# Substitutions in a minibinder against YvoA

YvoA is a bacterial transcriptional repressor of the helix-turn-helix family. The site considered here is a β-strand with neighboring helices and loops.

Target sequence: MSSNSLYMEIYLDILSNIKKGVYSENSPIASERELCSLYHVSRSTIRQAMLLLYENGYVYKVQGRGTYVKPSIFEQSLYKFYSFTDELKKNNMDICNSIISYNIINLDTNLSSILNRPKDELFHKIVRLRTVENSPLMIESTYLPKNRFFKIEETLLENGSLYAYLKSTYSLNVDRASETFKPILPKSWQAELLNISTKTPCTLLERFSYEEDELIEYTSSIVRGDKYVFKVNLSN

Starting binder, 81 residues: SDKPLPFARSTFFLDEDGNPFALVVVGTEESYEIFVIELTPDPIVIRFSIDGLNVRVDVEFDPDTFIAKVDYYLSYDDDDN

Predicted structure:
Amino acid sequence: MSSNSLYMEIYLDILSNIKKGVYSENSPIASERELCSLYHVSRSTIRQAMLLLYENGYVYKVQGRGTYVKPSIFEQSLYKFYSFTDELKKNNMDICNSIISYNIINLDTNLSSILNRPKDELFHKIVRLRTVENSPLMIESTYLPKNRFFKIEETLLENGSLYAYLKSTYSLNVDRASETFKPILPKSWQAELLNISTKTPCTLLERFSYEEDELIEYTSSIVRGDKYVFKVNLSN
Amino acid sequence: SDKPLPFARSTFFLDEDGNPFALVVVGTEESYEIFVIELTPDPIVIRFSIDGLNVRVDVEFDPDTFIAKVDYYLSYDDDDN
């Protein structure tokens, strides 16, 4: 039978309260004195728990004002060596990727214009719903040229990082990218999948990625404006 | 060779007063920098190097359309000339 040390139990309880929103982002945590009273433990025990929260990136200190909840960082991309999953584990958040559809398509007139590519060119089109902590966050539509990525195994879409697969199998090396953000309202089907009203403001994120001036990825994402918060502590 | 994979991502958010910001995370898979940039009509160019990776980030914002654009240029130094 294993047991946790007392400071570890307190650390986990405070962390649970951060995850539940009892302690909101950029808001103070109870003082060490208050925590000693609440948990009926020594100041040394509270300091150990708080140090672990600080070392694991969940809190930051403001001299003379106390300890505050650090904003979480969300990584949206599948194109990095360290995956979105690693960022969530670091921030202690669960993310889920649901594949809505996977198709090989010809570009229509609109996509051909957006991508500056011929209408007869084939692309993999992957539509995913991303959820964080069981809450829908974004719908991501990714377009990958088939002439660069000849085959994408469907099981890899379900079981692993697409970007890691593309790097390992096709030697992907992005050297230029462009991202554009603009406000939109969701279409009915997007609102339904995101569990929001069609009047809820969202952000349209579009990303173009290149290898030596060749387009290798276009991603169009709709992100909830009321839920997706990318907050970062910039103090070292 | 064994150079770390470049990484560049950004997101857009509003503060409590409705002021627009871009958060930019850029560098390599092993080491990166984070910038929080208030978006104004004045364009912003950020240049730096990290672990041999040369980074340029161009940030533009149009307050009339409320559109932000972030462009990344990522390259390692060449071998000697």

Nothing here has been made or tested: structures and outcomes alike are computed.

The binder's sixth strand pairs with the target's Asp175–Phe181 stretch, using backbone hydrogen bonds from binder Ala68, Val70, Tyr72 and Leu74. Each mutant is compared with the reference, the best design so far. Residues belong to the binder unless assigned to the target.

## R9F and Y72W

Together, R9F and Y72W seem to hurt predicted binding. The mutant has no reliable pose, so only the old contacts can guide us. Phenylalanine removes a positive charge near target Arg207, but tryptophan lacks the hydroxyl with which Tyr72 can hydrogen-bond to target Glu179. That loss may outweigh any relief from repulsion.

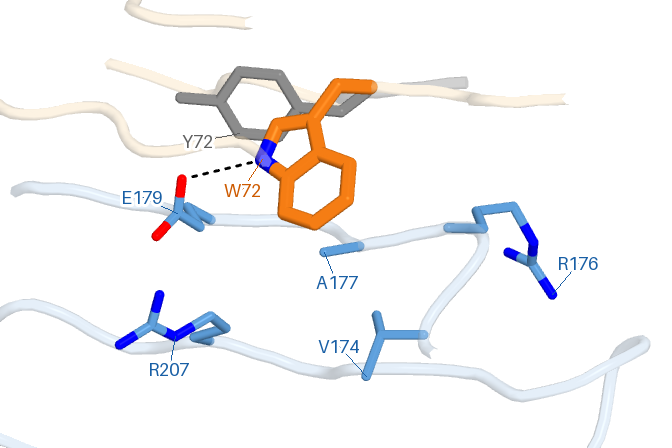
Y72W near target Ala177, Glu179 and Arg207, with the old side chain gray, the new one orange and target residues blue. These views use one predicted model apiece and draw its polar contacts as dashes; some don't hold up in repeat predictions, and the text doesn't count them.

## L23V and L74F

In the L23V/L74F mutant, the modelled interaction is greatly strengthened. On the second strand, Leu23 rested against target Val232; the shorter valine meets target Phe84 instead. Phe74 keeps the backbone bond to target Asp175 and adds packing against that residue and target Val174, plausibly because its ring covers more surface.

The binder also shifts: Ser1 gains a backbone hydrogen bond to target Lys167, and Leu5 reaches target Leu172 and Asn173. Neither substitution can take sole credit, and both enter the reference.

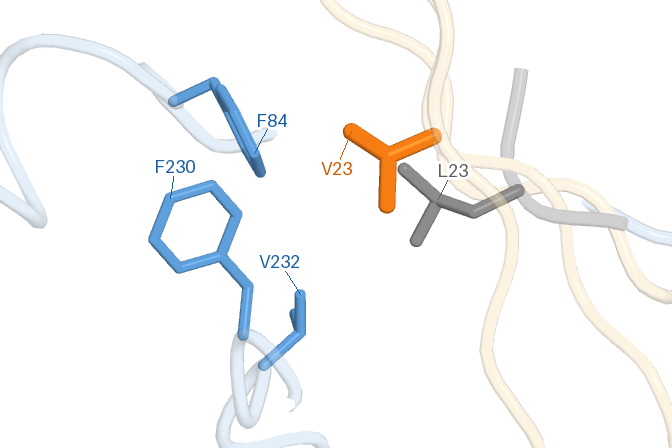
L23V beside target Phe84, Phe230 and Val232.

## S1I and A68T

When S1I and A68T are introduced, predicted binding declines sharply, leaving no dependable pose. Ser1 bonded to target Lys167 through the backbone, which isoleucine could in principle also do. Ala68 lay against target Phe181 within the strand pairing, where a branched, polar threonine may fit poorly.

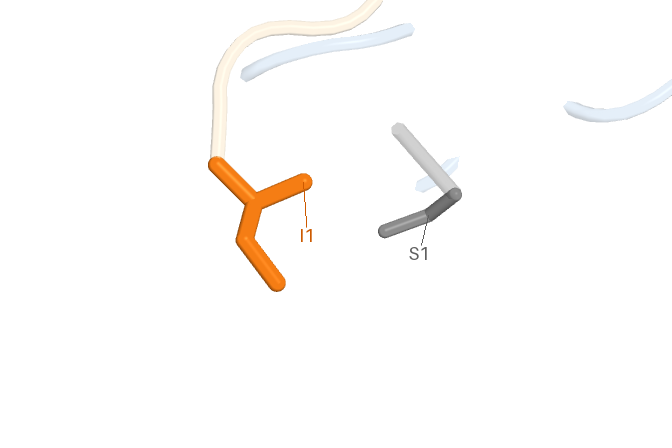
S1I, with the mutant laid onto the reference pose.

## D2L, S10D, I37H and D71A

Our model suggests that D2L, S10D, I37H and D71A severely hinder recognition, and it cannot place the binder with confidence. Asp2 and Ile37 only grazed the target, whereas Ser10 and Asp71 hydrogen-bonded to target Glu179 and Ser178, respectively. Aspartate at position 10 would likely repel that glutamate, and alanine cannot replace Asp71's side-chain bond.

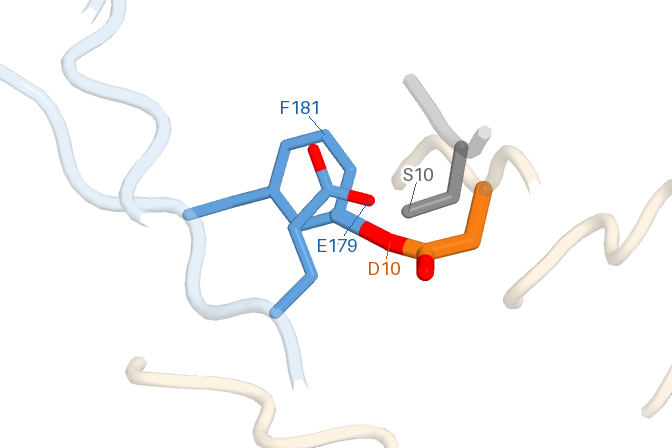
S10D beside target Glu179 and Phe181.

## F13E, I67V, D71A and F74M

The mutant carrying F13E, I67V, D71A and F74M loses predicted strength against the reference. Val67 still packs against target Lys182, but Glu13 gives up phenylalanine's hydrophobic contact with target Val232, and Ala71 loses the bond to target Ser178. Met74 retains the backbone pairing without the ring's packing. The pose moves too, costing Ser10 a hydrogen bond to target Glu179, so the damage may be cumulative.

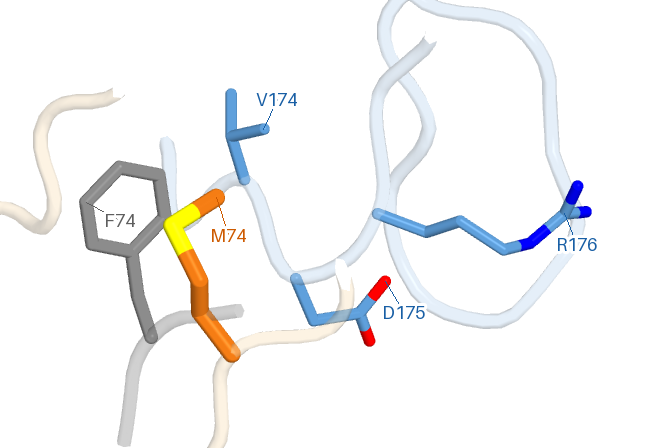
F74M beside target Val174, Asp175 and Arg176.

## K3H and I44V

With K3H and I44V, predicted binding is probably indistinguishable from the reference, which stays in place. Histidine preserves Lys3's backbone hydrogen bond to target Lys167, and position 44 makes no lasting target contact either way. Ser1 loses its bond to the same lysine as the pose shifts, suggesting that this bond is dispensable.

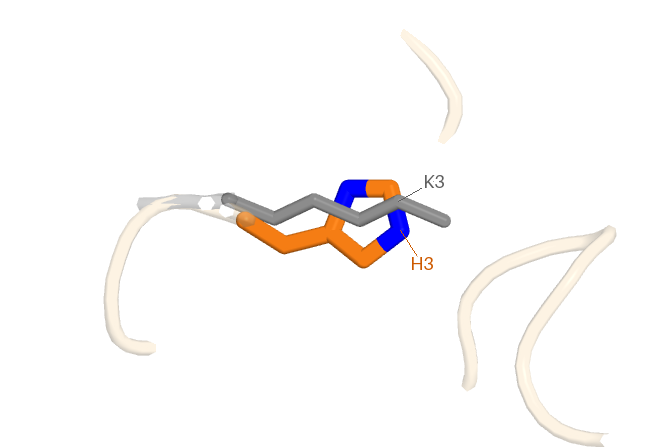
K3H, with the reference laid onto the mutant's pose.

## L5Y, F12V, I44V and V70Y

L5Y, F12V, I44V and V70Y seem to hurt predicted binding badly, and no credible pose emerges. I44V was tolerated alongside K3H, so suspicion falls on the others. Tyrosine may crowd Leu5's place against target Lys167 and Leu172–Val174, or disturb Val70's pairing with target Glu179. Valine also offers target Phe181 less surface than Phe12 did.

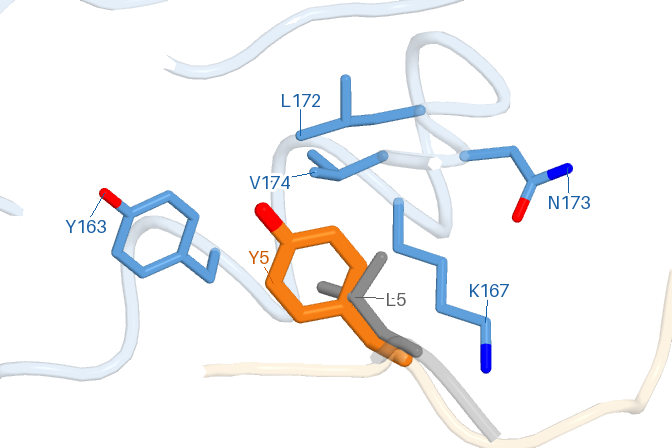
L5Y among target Tyr163, Lys167 and Leu172–Val174.

## R9W, F12Q, V45D and A68V

In the mutant with R9W, F12Q, V45D and A68V, the computed interaction is much weakened. Trp9 meets target Lys80, removing the positive charge near target Arg130 and Arg207. Gln12 and Val68 both still touch target Phe181, and position 45 stays off the interface. These contacts explain little, though glutamine may be a poorer partner for an aromatic ring, and aspartate may destabilize the fourth strand.

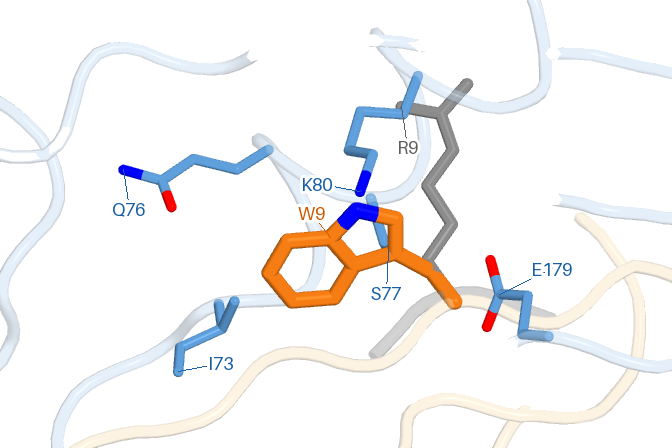
R9W near target Ile73, Ser77 and Lys80, with the reference laid onto the mutant's pose.

## K3Y and T40G

When K3Y and T40G enter the reference, modelled binding declines. Tyr3 keeps the backbone bond to target Lys167, and loop position 40 has no stable target contact before or after. The cost may be indirect: the binder shifts, and although Arg9 gains target Thr85, Leu5 loses target Leu172 and Asn173.

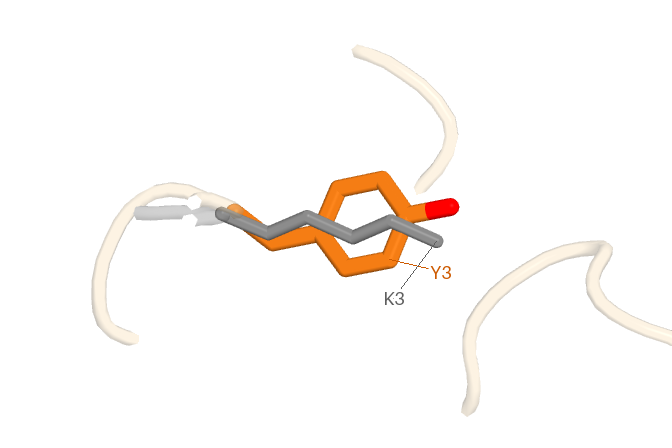
K3Y, with the reference laid onto the mutant's pose.

## L5Q, E33D, T40V and F66V

Our model suggests that L5Q, E33D, T40V and F66V greatly hinder recognition, yielding no trustworthy pose. Glu33 and Thr40 had no persistent target contacts. Glutamine makes Leu5's contact around target Leu172 more polar, while valine removes the ring that Phe66 set against target Pro183. The individual effects cannot be separated.

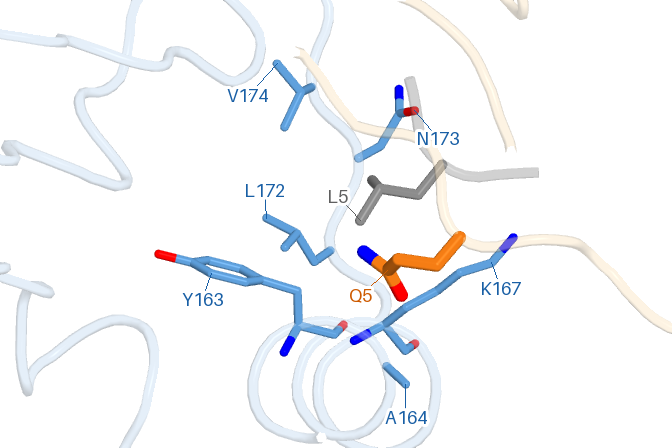
L5Q near target Lys167 and Leu172–Val174, with the mutant laid onto the reference pose.

## K3E, P6F, V36E and V70L

The K3E/P6F/V36E/V70L mutant loses much predicted strength against the reference. Leu70 keeps its pairing and adds packing against target Phe181, but Glu3 loses the bond to target Lys167, and Leu5 trades target Leu172 and Asn173 for target Tyr163. Phe6 and Glu36 only brush the target. Replacing proline may loosen the N-terminal loop, and charge may be unwelcome where Val36 skirted target Leu78, Val232 and Leu234.

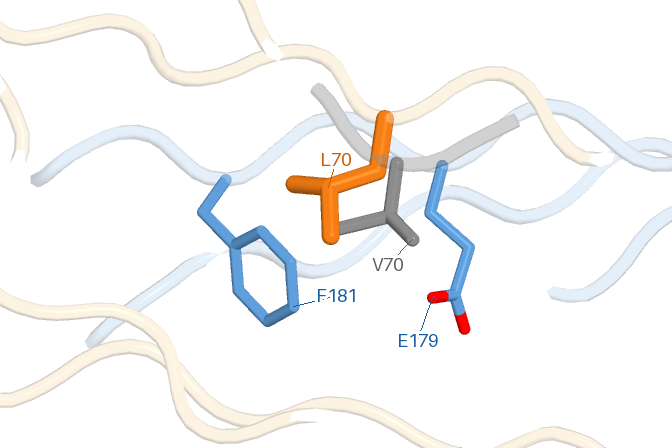
V70L beside target Glu179 and Phe181.

## S10V, Y32S, E33I and V36Y

With S10V, Y32S, E33I and V36Y, predicted binding is probably far looser, and the binder's placement is uncertain. Tyr32 and Glu33 had no regular target contacts. Valine lacks the hydroxyl that Ser10 offered target Glu179, and tyrosine may be too bulky where Val36 lightly touched target Leu78 and Leu234.

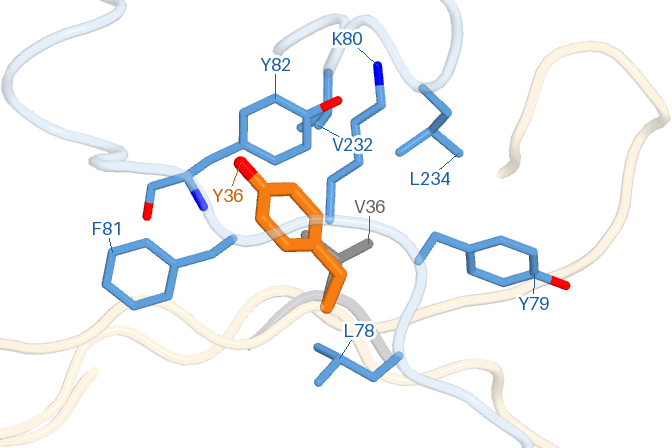
V36Y near target Leu78, Phe81 and Leu234, with the mutant laid onto the reference pose.

## K3E, F12W, V25N and E38Q

K3E, F12W, V25N and E38Q seem to hurt modelled binding severely. Trp12 extends phenylalanine's contact with target Phe181 to target Lys182 and Thr203, hydrogen-bonding to the latter. Glu3 keeps its backbone bond this time, and Asn25 grazes target Phe81. However, backbone bonds disappear between position 38 and target Ser77, and between Ser10 and target Glu179. Local gains may not compensate for a shifted binder.

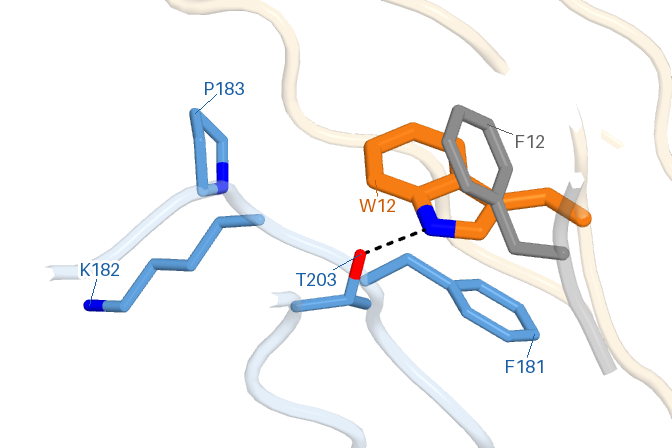
F12W beside target Phe181, Lys182, Pro183 and Thr203.

## I37F, E38Q, I44F and F74L

In the mutant with I37F, E38Q, I44F and F74L, the predicted interaction is greatly weakened, with no convincing pose. F74L removes the ring that packed against target Val174 and Asp175. Glu38 had a backbone bond to target Ser77, which Ile37 just brushed. Phenylalanines at positions 37 and 44 might also strain the binder's own sheet.

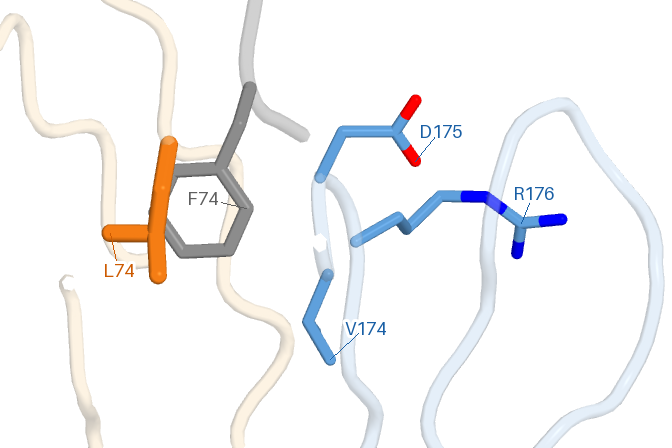
F74L beside target Val174, Asp175 and Arg176.

## V70I and Y72W

When V70I and Y72W are introduced, computed binding declines steeply and the pose is unresolved. Both enlarge residues that paired with the target strand, at its Glu179 and Ala177, respectively. Y72W has now appeared with different partners and fared poorly each time, which suggests, without proving, that tyrosine's size and hydroxyl matter here.

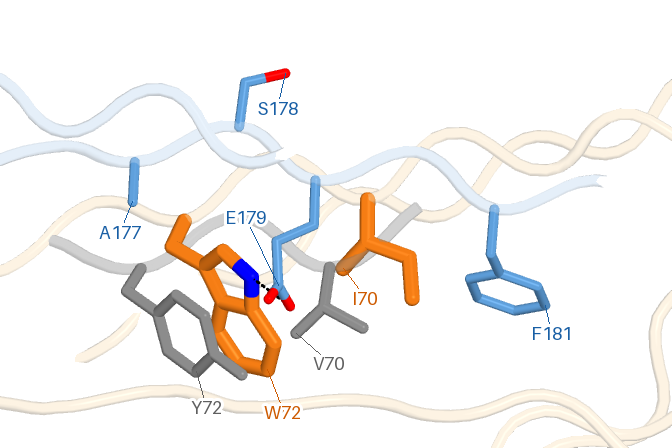
Y72W and V70I along target Ala177, Ser178, Glu179 and Phe181.

## L5Q, F7E, A8G and T11A

Our model suggests that L5Q, F7E, A8G and T11A enhance recognition. Gln5 keeps leucine's packing and adds hydrogen bonds to the backbone of target Asn173 and Val174, as its amide allows. Its earlier poor showing therefore probably depended on the accompanying substitutions.

Glu7 packs against target Phe74 and Tyr163, where Phe7 had no steady partner. On the first strand, Gly8 makes a backbone bond to target Arg207, and Ala11 settles against target Phe81 and Tyr82; both positions previously made only glancing contact. Smaller side chains may let this strand approach more closely.

In the shifted pose, Ser1 and Lys3 release target Lys167, and binder Phe74 leaves target Val174. All four substitutions are carried forward, with the credit shared.

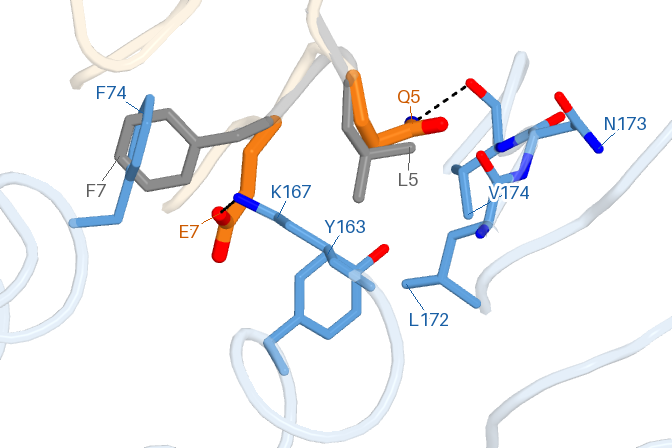
L5Q and F7E near target Phe74, Tyr163, Asn173 and Val174, with the reference laid onto the mutant's pose.

## What YvoA wants from a binder

The best design combines L5Q, F7E, A8G, T11A, L23V and L74F. It has a confidently modelled interface and is predicted to bind far better than the start.

Final sequence: SDKPQPEGRSAFFLDEDGNPFAVVVVGTEESYEIFVIELTPDPIVIRFSIDGLNVRVDVEFDPDTFIAKVDYYFSYDDDDN

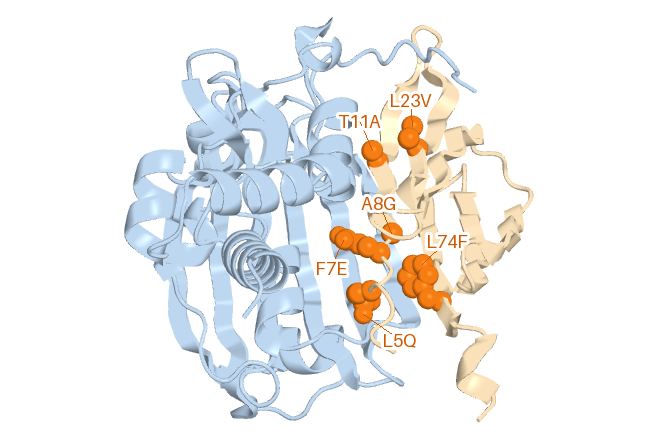
The final complex, with the target pale blue, the binder pale orange and substituted side chains as orange spheres.

The predictions favor an intact strand pairing through Ala68, Val70, Tyr72 and Phe74, with compact side chains at the first two positions and aromatic ones at the others. Around it, they favor hydroxyls at positions 10 and 72 for target Glu179, Asp71 for target Ser178, and phenylalanines at positions 12, 13 and 66 against target Phe181, Phe230 and Pro183.

Toward the N-terminus, the favored combination is a glutamine at position 5 that both packs and hydrogen-bonds, glutamate at 7, and small residues at 8 and 11. Valine at 23 supplies hydrophobic contact with target Phe81.

The predictions argue against losing the hydroxyls near target Glu179, placing negative charge beside it, enlarging positions 68, 70 and 72, or removing the contacting rings. Because every mutant combines substitutions, each single-position preference remains an inference.